# Designing a minibinder for a Vibrio metallophosphoesterase

The target is a Vibrio metallophosphoesterase, or possibly one domain of it.

Target sequence: MNKINKSYNIMMYDLFNRNHLGNDYFVGDIHGEYELLILLLSHINFDIKKDRLFSVGDLCDRGPKSIECIELAKSNWFFPVIGNHESFILDFKNENIYAKKNWIMNGGSWWFDLGEDKQQELKNIINENFTLSLEVKTKFGNVGLVHSYYPYLEWPITKIETSQIDTKKILWNRNLDQRNIAGLDLLITGHTPINTPNYNGFNLNIDTGSGHQPSEKIYKPSLTICTLSDSEFNFFSACCGDVSEHKLKVK

Starting binder: MTVKEKLEKKVEEIKEETGSKAKLIEFEDLWAIAIYDPMINEYYTLLYSPKGILKGPYLSDPDVDYD

This is the structural model for those sequences.
């Protein structure tokens, strides 16, 4: 299980057994909305000693508190997979002005205000605490997380030959029709912002547009946390200082 | 033909030839064509120097209204 992704020097996969002490929660792309996350955790009475929070990645860029969001990954209760916005941090190695402008266009200007020591500290946090994929055993079943897309028919990714692993596709592709992955009961992803969580019978997208401005595409951006029972999903979404809740029966 | 006009034509070529959504974005010191390609379900950006020289495609997730 200690297989390392060579592109980003992160673990390929991590497995979390069923939580017998408390609850498990799943959070969509945060994009620097640290205060929305704190509001949600307060609303659900999250207990850092018993509960676990699993993230689909994209903790940084756009929103105002990217540093604080990345720093959560040092905790023993918050477990992120890497997103494409964290890959900007790890890929940016030189003075390529065009790569810099692309990242700034994607909400990364905050990075270039940091000193080199802080930049290196954040890179280390990502390398040491993020994984490419993770799995949680739950009452619902075996739940897998990747940021956007899992292009293989078998889970976990450690069964896939290293030469076949397309990390960019896992972080960037927007295929929302994922299903029929042997070894999983549910795949949770983000990356593609949508107005409300979407479930196609296998893939659950929980990116409700945190960090984005309202637009015709995403009219009320929010941060969403999900919890799972054996038969339903419960969603908590924070926007504008308020939390809304809704449920989806799935079994 | 200006750099802007040349790149605007490029945007229309991309839309017609690939079925992509595309938009030209002018920055102070470069040009960008933001692209969504539905055939591969990917967003990317073509970045150009002020003189219109392509500097490379980059995977991108910009907050762009393509219409």
């Amino acid at each position: 299980m200690n297989k390392i992704n060579k592109s980003y020097n992160i673990m390929m996969y991590d497995l979390f057994n069923r939580n017998h002490l408390g609850n498990d929660y799943f959070v969509g792309d945060i994009h620097g909305e640290y205060e929305l996350l704190i509001l949600l955790l307060s609303h659900i009475n999250f207990d850092i000693k018993k509960d676990r929070l699993f993230s689909v990645g994209d903790l940084c860029d756009r929103g105002p508190k990217s540093i604080e969001c990345i720093e959560l990954a040092k905790s023993n209760w918050f477990f992120p997979v890497i997103g494409n916005h964290e890959s900007f941090i790890l890929d940016f190695k030189n003075e390529n002005i065009y790569a810099k402008k692309n990242w700034i266009m994607n909400g990364g200007s905050w990075w270039f205000d940091l000193g080199e020591d802080k930049q290196q500290e954040l890179k280390n946090i990502i390398n040491e605490n993020f994984t490419l994929s993770l799995e949680v055993k739950t009452k619902f079943g075996n739940v897998g997380l990747v940021h956007s897309y899992y292009p293989y028919l078998e889970w976990p990714i450690t069964k896939i030959e290293t030469s076949q692993i397309d990390t960019k596709k896992i972080l960037w592709n927007r295929n929302l029709d994922q299903r029929n992955i042997a070894g999983l009961d549910l795949l949770i992803t983000g990356h593609t912002p949508i107005n409300t969580p979407n479930y196609n019978g296998f893939n659950l997208n929980i990116d409700t547009g945190s960090g984005h401005q309202p637009s015709e595409k995403i009219y009320k951006p929010s941060l969403t946390i999900c919890t799972l029972s054996d038969s339903e999903f419960n969603f908590f979404s924070a926007c504008c200082g308020d939390v809304s809740e809704h449920k989806l029966k799935v079994k | 033909m200006t750099v802007k006009e040349k790149l605007e034509k490029k945007v229309e070529e991309i839309k017609e030839e690939t079925g992509s959504k595309a938009k030209l974005i002018e920055f102070e010191d470069l040009w960008a064509i933001a692209i969504y390609d539905p055939m591969i379900n990917e967003y990317y950006t073509l970045l150009y120097s002020p003189k219109g020289i392509l500097k490379g495609p980059y995977l991108s997730d910009p907050d762009v209204d393509y219409d």

Nothing here was tested at the bench: all structures and binding outcomes are computed.

## I40A+L47R+Y58F

Problem: Binder loop residue I40 grazes target N173. On the binder's strands, L47 packs against target Y98, while Y58 hydrogen-bonds to target N96 and rests on Y98, A99 and N102. True or false: these mutations change predicted binding very little.

Solution: False; it deteriorates sharply, and no reliable pose emerges. Losing Y58's hydroxyl or placing a charge at 47 could be responsible, but the effects cannot be separated.

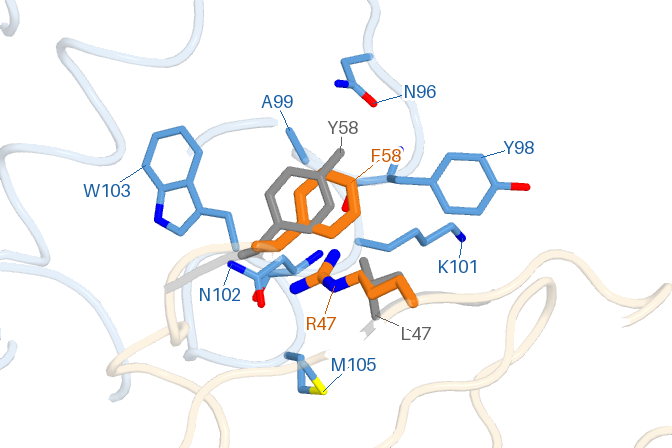
Y58F and L47R, overlaid on the earlier pose near target N96, Y98 and N102, with old side chains gray, new ones orange and target residues blue. Dashes in these pictures mark polar contacts in a single prediction; the text follows the consensus of the predictions, so the two can differ.

## D61P

Problem: Binder loop residue D61 forms salt bridges with target R62 and R174, and backbone hydrogen bonds with R62 and N106. Is D61P predicted to be the better binder?

Solution: No, far worse, with no dependable placement. Proline lacks both the negative charge and the backbone NH, and either loss might matter.

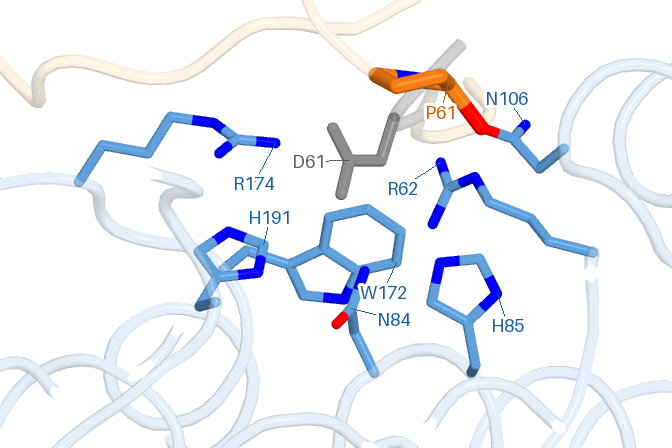
D61P among target R62, N106 and R174.

## D61I

Problem: Isoleucine replaces the same binder aspartate between target R62 and R174. Keep or toss, going by predicted binding?

Solution: Toss; it worsens greatly, and the pose is again uncertain. Isoleucine retains the backbone NH, so the two substitutions together suggest that the arginines need a carboxylate partner.

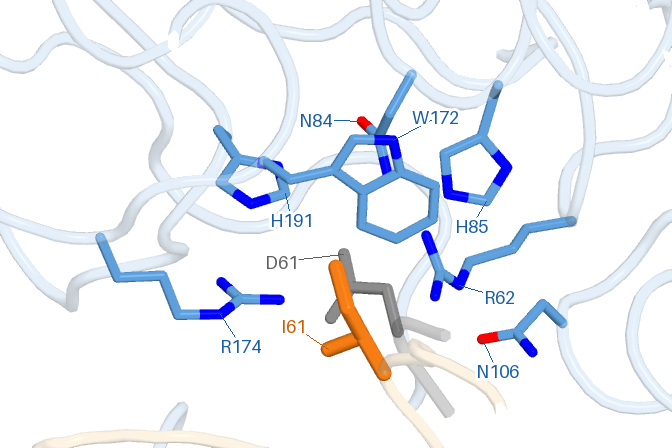
D61I beside target R62 and R174.

## F27L+N41R+L47D

Problem: On the binder's strands, F27 contacts target M105, N41 contacts R174 and L47 contacts Y98. True or false: these mutations barely alter predicted binding.

Solution: False; it falls steeply, without a convincing pose. R41 may repel target R174, and D47 may suit an aromatic neighbor poorly, but neither is tested alone.

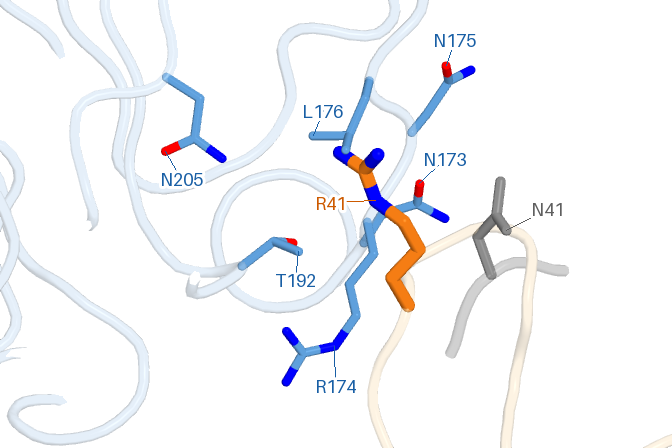
N41R, overlaid on the earlier pose near target N173 and R174.

## L59H

Problem: Binder L59, on the fourth strand, lies against target K168 and W172, and its backbone hydrogen-bonds to N102. Is L59H expected to bind better?

Solution: No, about the same, so L59 stays. Histidine preserves these contacts, probably because its ring can also cover tryptophan and the hydrogen bond needs only the backbone.

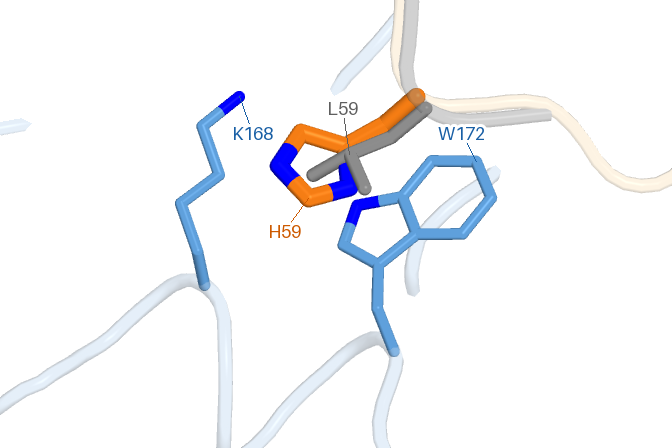
L59H beside target K168 and W172.

## L47P+L59E+D63A

Problem: Binder L47 touches target Y98, L59 touches K168, W172 and N102, and loop residue D63 brushes H212 and Q213. Keep or toss, on modelled binding?

Solution: Toss; it is much worse, and no trustworthy pose is found. Proline could disrupt the strand, though either other mutation may contribute.

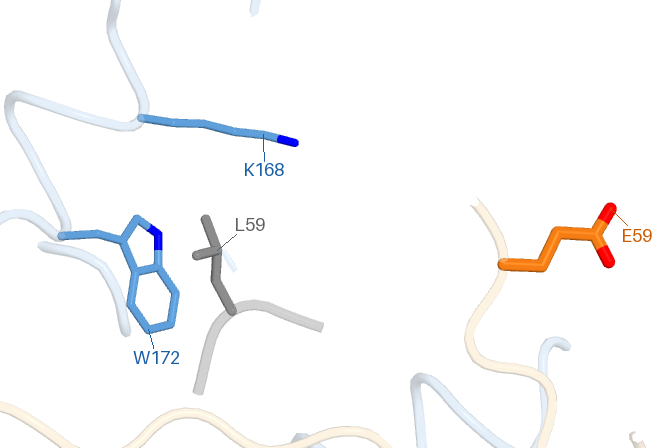
L59E, overlaid on the earlier pose by target K168 and W172.

## S60L

Problem: Binder loop residue S60 hydrogen-bonds to target N102 and N106. True or false: S60L has little effect on predicted binding.

Solution: False; it deteriorates badly, leaving the placement unresolved. Leucine is larger and has no hydroxyl, which likely suits this polar spot poorly.

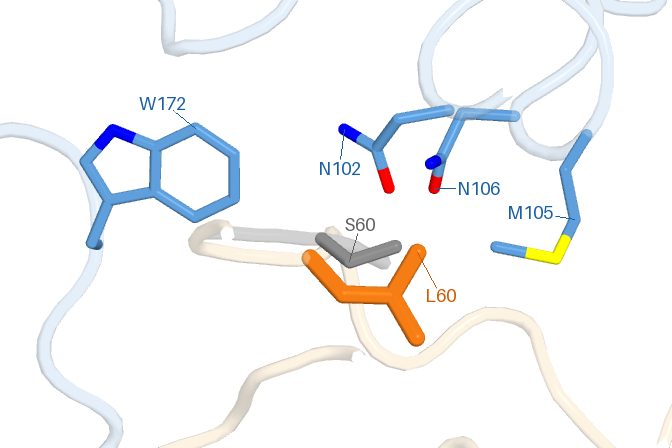
S60L near target N102 and N106.

## L30F

Problem: Binder L30, on the second strand, sits against Y98 and K101 of a target helix. Is L30F predicted to be the better binder?

Solution: Yes, far better, and it becomes the best design so far. F30 itself contacts only K101, but binder A32 now reaches target M105 and binder T45 hydrogen-bonds to N102. The benefit may come from the sheet settling differently against the helix.

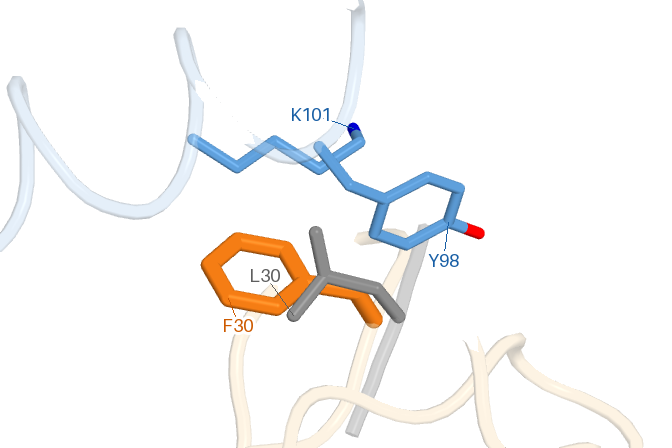
L30F beside target Y98 and K101.

## Y48W

Problem: Binder Y48, on the third strand, only skims target Y98. Keep or toss Y48W, judging by computed binding?

Solution: Toss; it worsens markedly. W48 has no lasting target contact, and binder Y58 loses its hydrogen bond to target N96. The larger ring may disturb the neighboring strand.

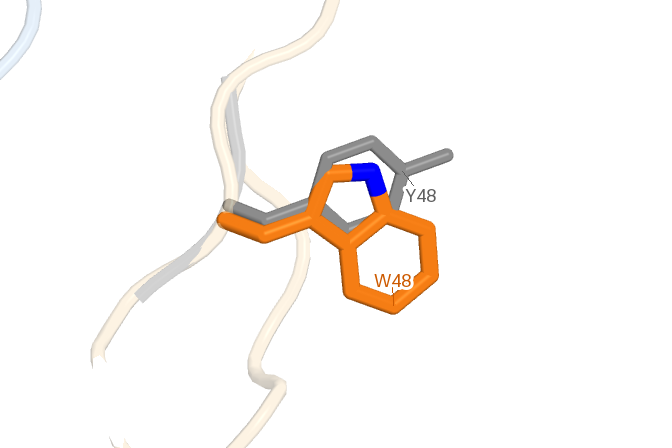
Y48W, with no target residue close enough to draw.

## T45N+L47F+P62G

Problem: On the binder's third strand, T45 hydrogen-bonds to target N102 and touches M105, while L47 contacts Y98 and N102. Binder loop residue P62 grazes target R62, M105 and N106. True or false: predicted binding hardly changes.

Solution: False; it improves, and all three mutations carry forward. N45 keeps the N102 bond, F47 additionally reaches K101, and G62 only brushes N106.

Binder F30 gains target I97 and Y98, and F27 moves from M105 to K101. Binder A32 leaves M105, and D29 loses a salt bridge to K101. Broader packing along the helix plausibly helps, but no single mutation can claim the credit.

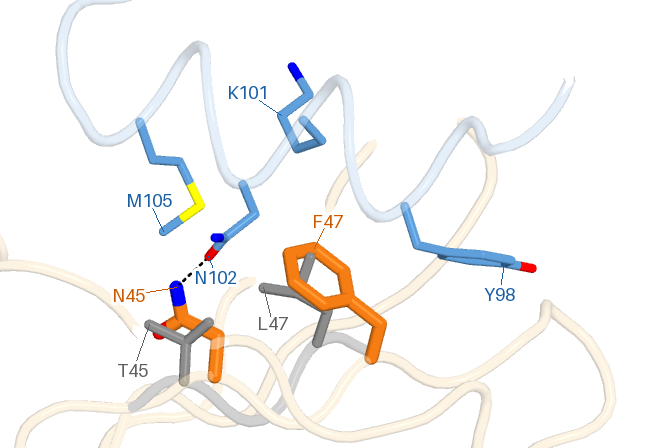
L47F and T45N against target Y98, K101, N102 and M105.

## F30M

Problem: Binder F30 now rests on target I97, Y98 and K101. Is F30M predicted to bind better?

Solution: Yes, and this is the new best design so far. M30 keeps the same partners, while binder F27 regains target M105. A flexible hydrophobic chain may fit better alongside the recently added F47.

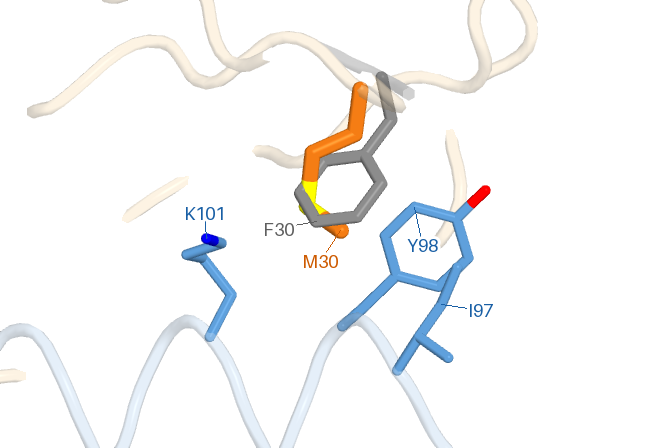
F30M against target I97, Y98 and K101.

## N45Y+K55N+L59F

Problem: Binder N45 hydrogen-bonds to target N102. On the fourth strand, K55 contacts target Y98, and L59 contacts K168, W172 and N102. Keep or toss, by predicted binding?

Solution: Toss; it drops substantially. N55 and F59 retain their partners, but Y45 trades the N102 bond for packing on M105, which binder F47 stops touching. That makes position 45 a suspect, though it is not isolated.

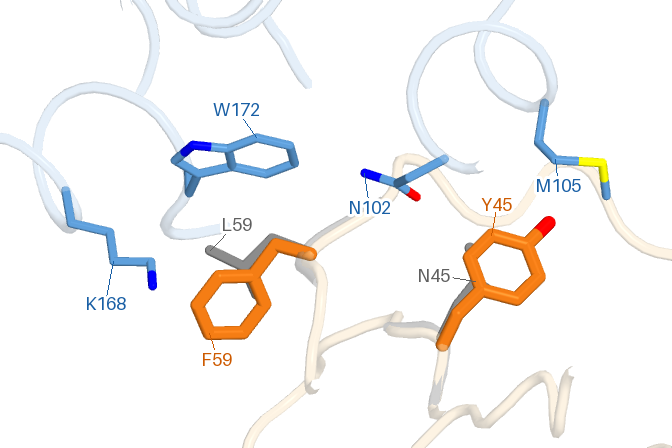
L59F and N45Y near target N102, M105, K168 and W172.

## E42S

Problem: Binder E42, on the third strand, lightly touches target W172, N173 and R174. True or false: E42S changes modelled binding very little.

Solution: True, and E42 remains. Serine makes no persistent target contact, suggesting that the glutamate adds little despite the nearby arginine.

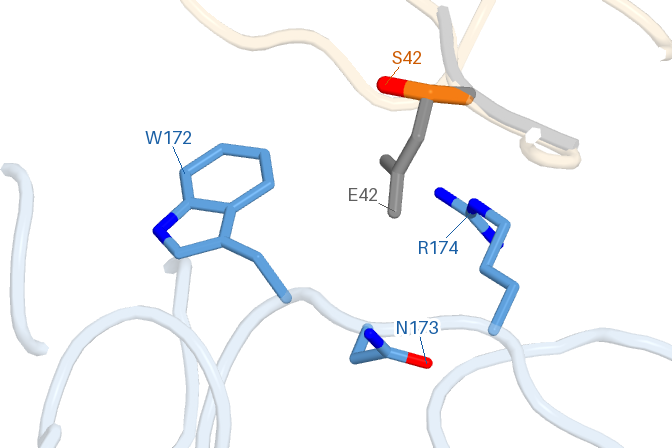
E42S near target W172, N173 and R174.

## Y48M+L59W+G62Y

Problem: Binder Y48 skims target Y98, L59 contacts K168, W172 and N102, and G62 brushes N106. Is this variant predicted to be the better binder?

Solution: No, far worse. M48 loses touch with the target, W59 keeps its partners, and Y62 makes a backbone hydrogen bond to N106. Binder D29, I40 and E42 gain contacts with target K101, R174 and W172, respectively.

However, binder Y43 and S60 lose target R174, and binder D63 loses a salt bridge to R62. The added bulk may unsettle the fit around these arginines, with no one mutation clearly to blame.

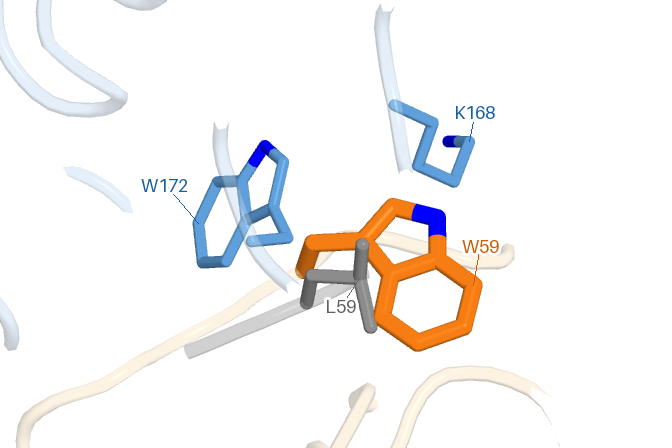
L59W beside target K168 and W172.

## S49T

Problem: Binder loop residue S49 makes glancing contact with target Y98. Keep or toss S49T, on expected binding?

Solution: Either; it is essentially unaffected, and S49 stays. Threonine touches Y98 just as lightly, so its extra methyl apparently adds little.

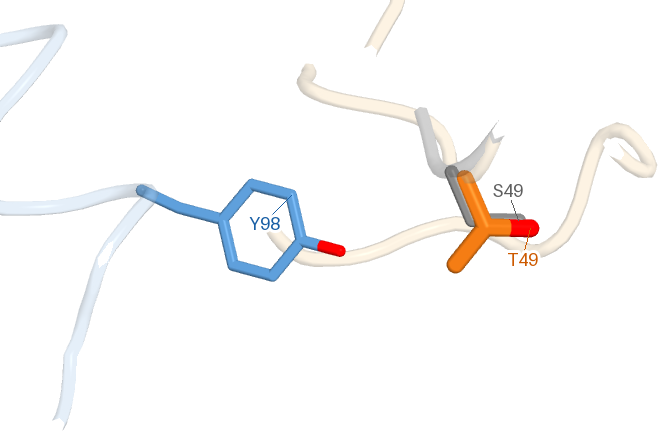
S49T near target Y98.

## S60K

Problem: Binder S60 now hydrogen-bonds to target N106 and, through its backbone, to R174. True or false: S60K leaves predicted binding nearly unchanged.

Solution: False; it deteriorates greatly. The binder shifts, and K60 merely grazes target N102, N106 and W172. Binder Y43 loses target R174, and D63 loses its bridge to R62. Together with S60L, this suggests that the site needs a small hydrogen-bonding side chain.

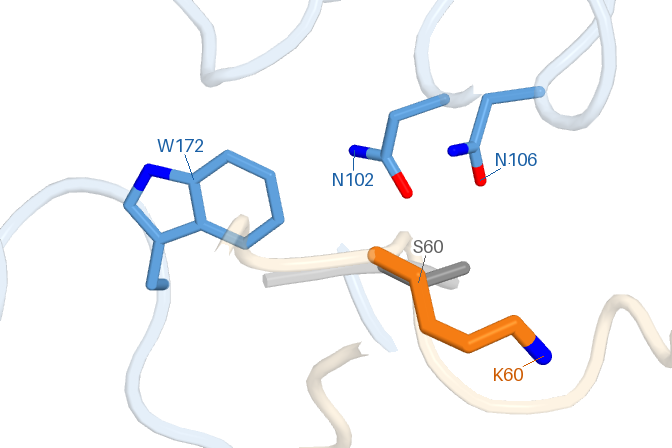
S60K near target N102, N106 and W172.

## M30L+S49N+P57R

Problem: Binder M30 packs against target I97, Y98 and K101, S49 brushes Y98, and P57, on the fourth strand, has no regular target partner. Is this variant expected to bind better?

Solution: No, comparably, so it is not adopted. L30 keeps Y98 and K101 but loses I97, N49 still brushes Y98, and R57 finds no partner. Leucine, the starting residue, thus seems adequate at 30 in this setting, although the accompanying mutations could mask a cost.

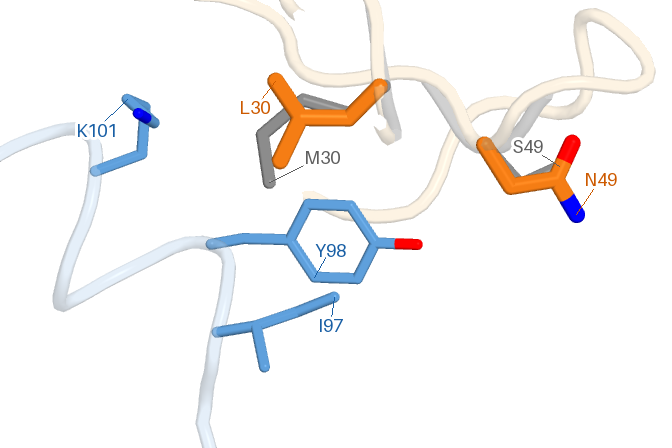
M30L and S49N near target I97, Y98 and K101.

## I35V

Problem: Binder I35, on the second strand, has no sustained contact with the target. Keep or toss I35V, by computed binding?

Solution: Either; it is about the same, and I35 is retained. Valine also makes no sustained contact and probably suits the strand equally well.

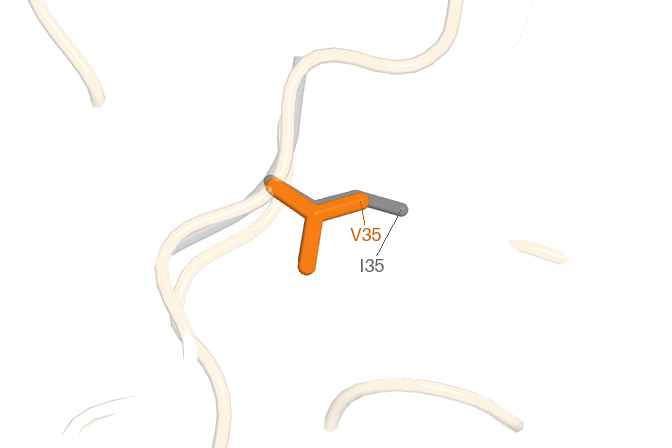
I35V, with no target residue within drawing range.

## The final design and what the target favors

The best design overall carries L30M+T45N+L47F+P62G. It is predicted to bind far better than the start, with a confidently modelled interface.

Final binder: MTVKEKLEKKVEEIKEETGSKAKLIEFEDMWAIAIYDPMINEYYNLFYSPKGILKGPYLSDGDVDYD

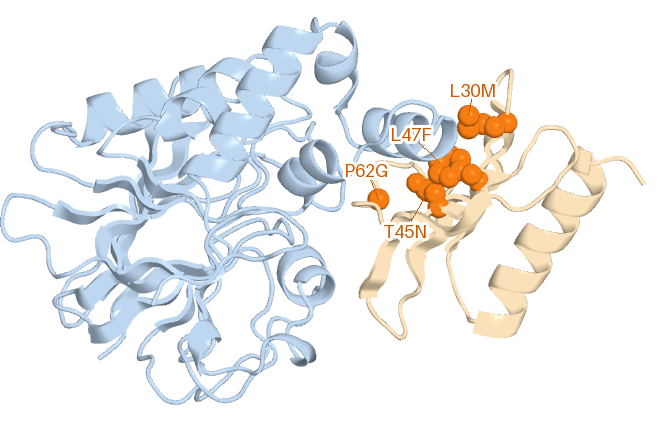
The final complex, with the target pale blue, the binder pale orange and side chains that differ from the start as orange spheres.

The predictions favor hydrophobic and aromatic side chains at binder 27, 30, 47 and 58, covering the target's helical surface from I97 to M105. The best choice at 30 appears to depend on its neighbors. Hydrogen bonds accompany this packing, from binder N45 to target N102 and from Y58 to N96. Leucine or histidine at binder 59 can cover target K168 and W172.

In the binder's loop, they favor a small polar serine at 60 and an aspartate at 61. D61 bridges target R62 and R174 and hydrogen-bonds to N84, H85 and N106, despite lying near the like-charged target D58. Binder D63 also pairs with R62, while N41 and Y43 rest against R174.

They argue against long or bulky side chains at binder 60, losing the carboxylate at 61, and tryptophan at 48. Charge or proline at 47 is also suspect, though tested only in combinations. The modest changes tried at 35, 42 and 49 offer no predicted gain.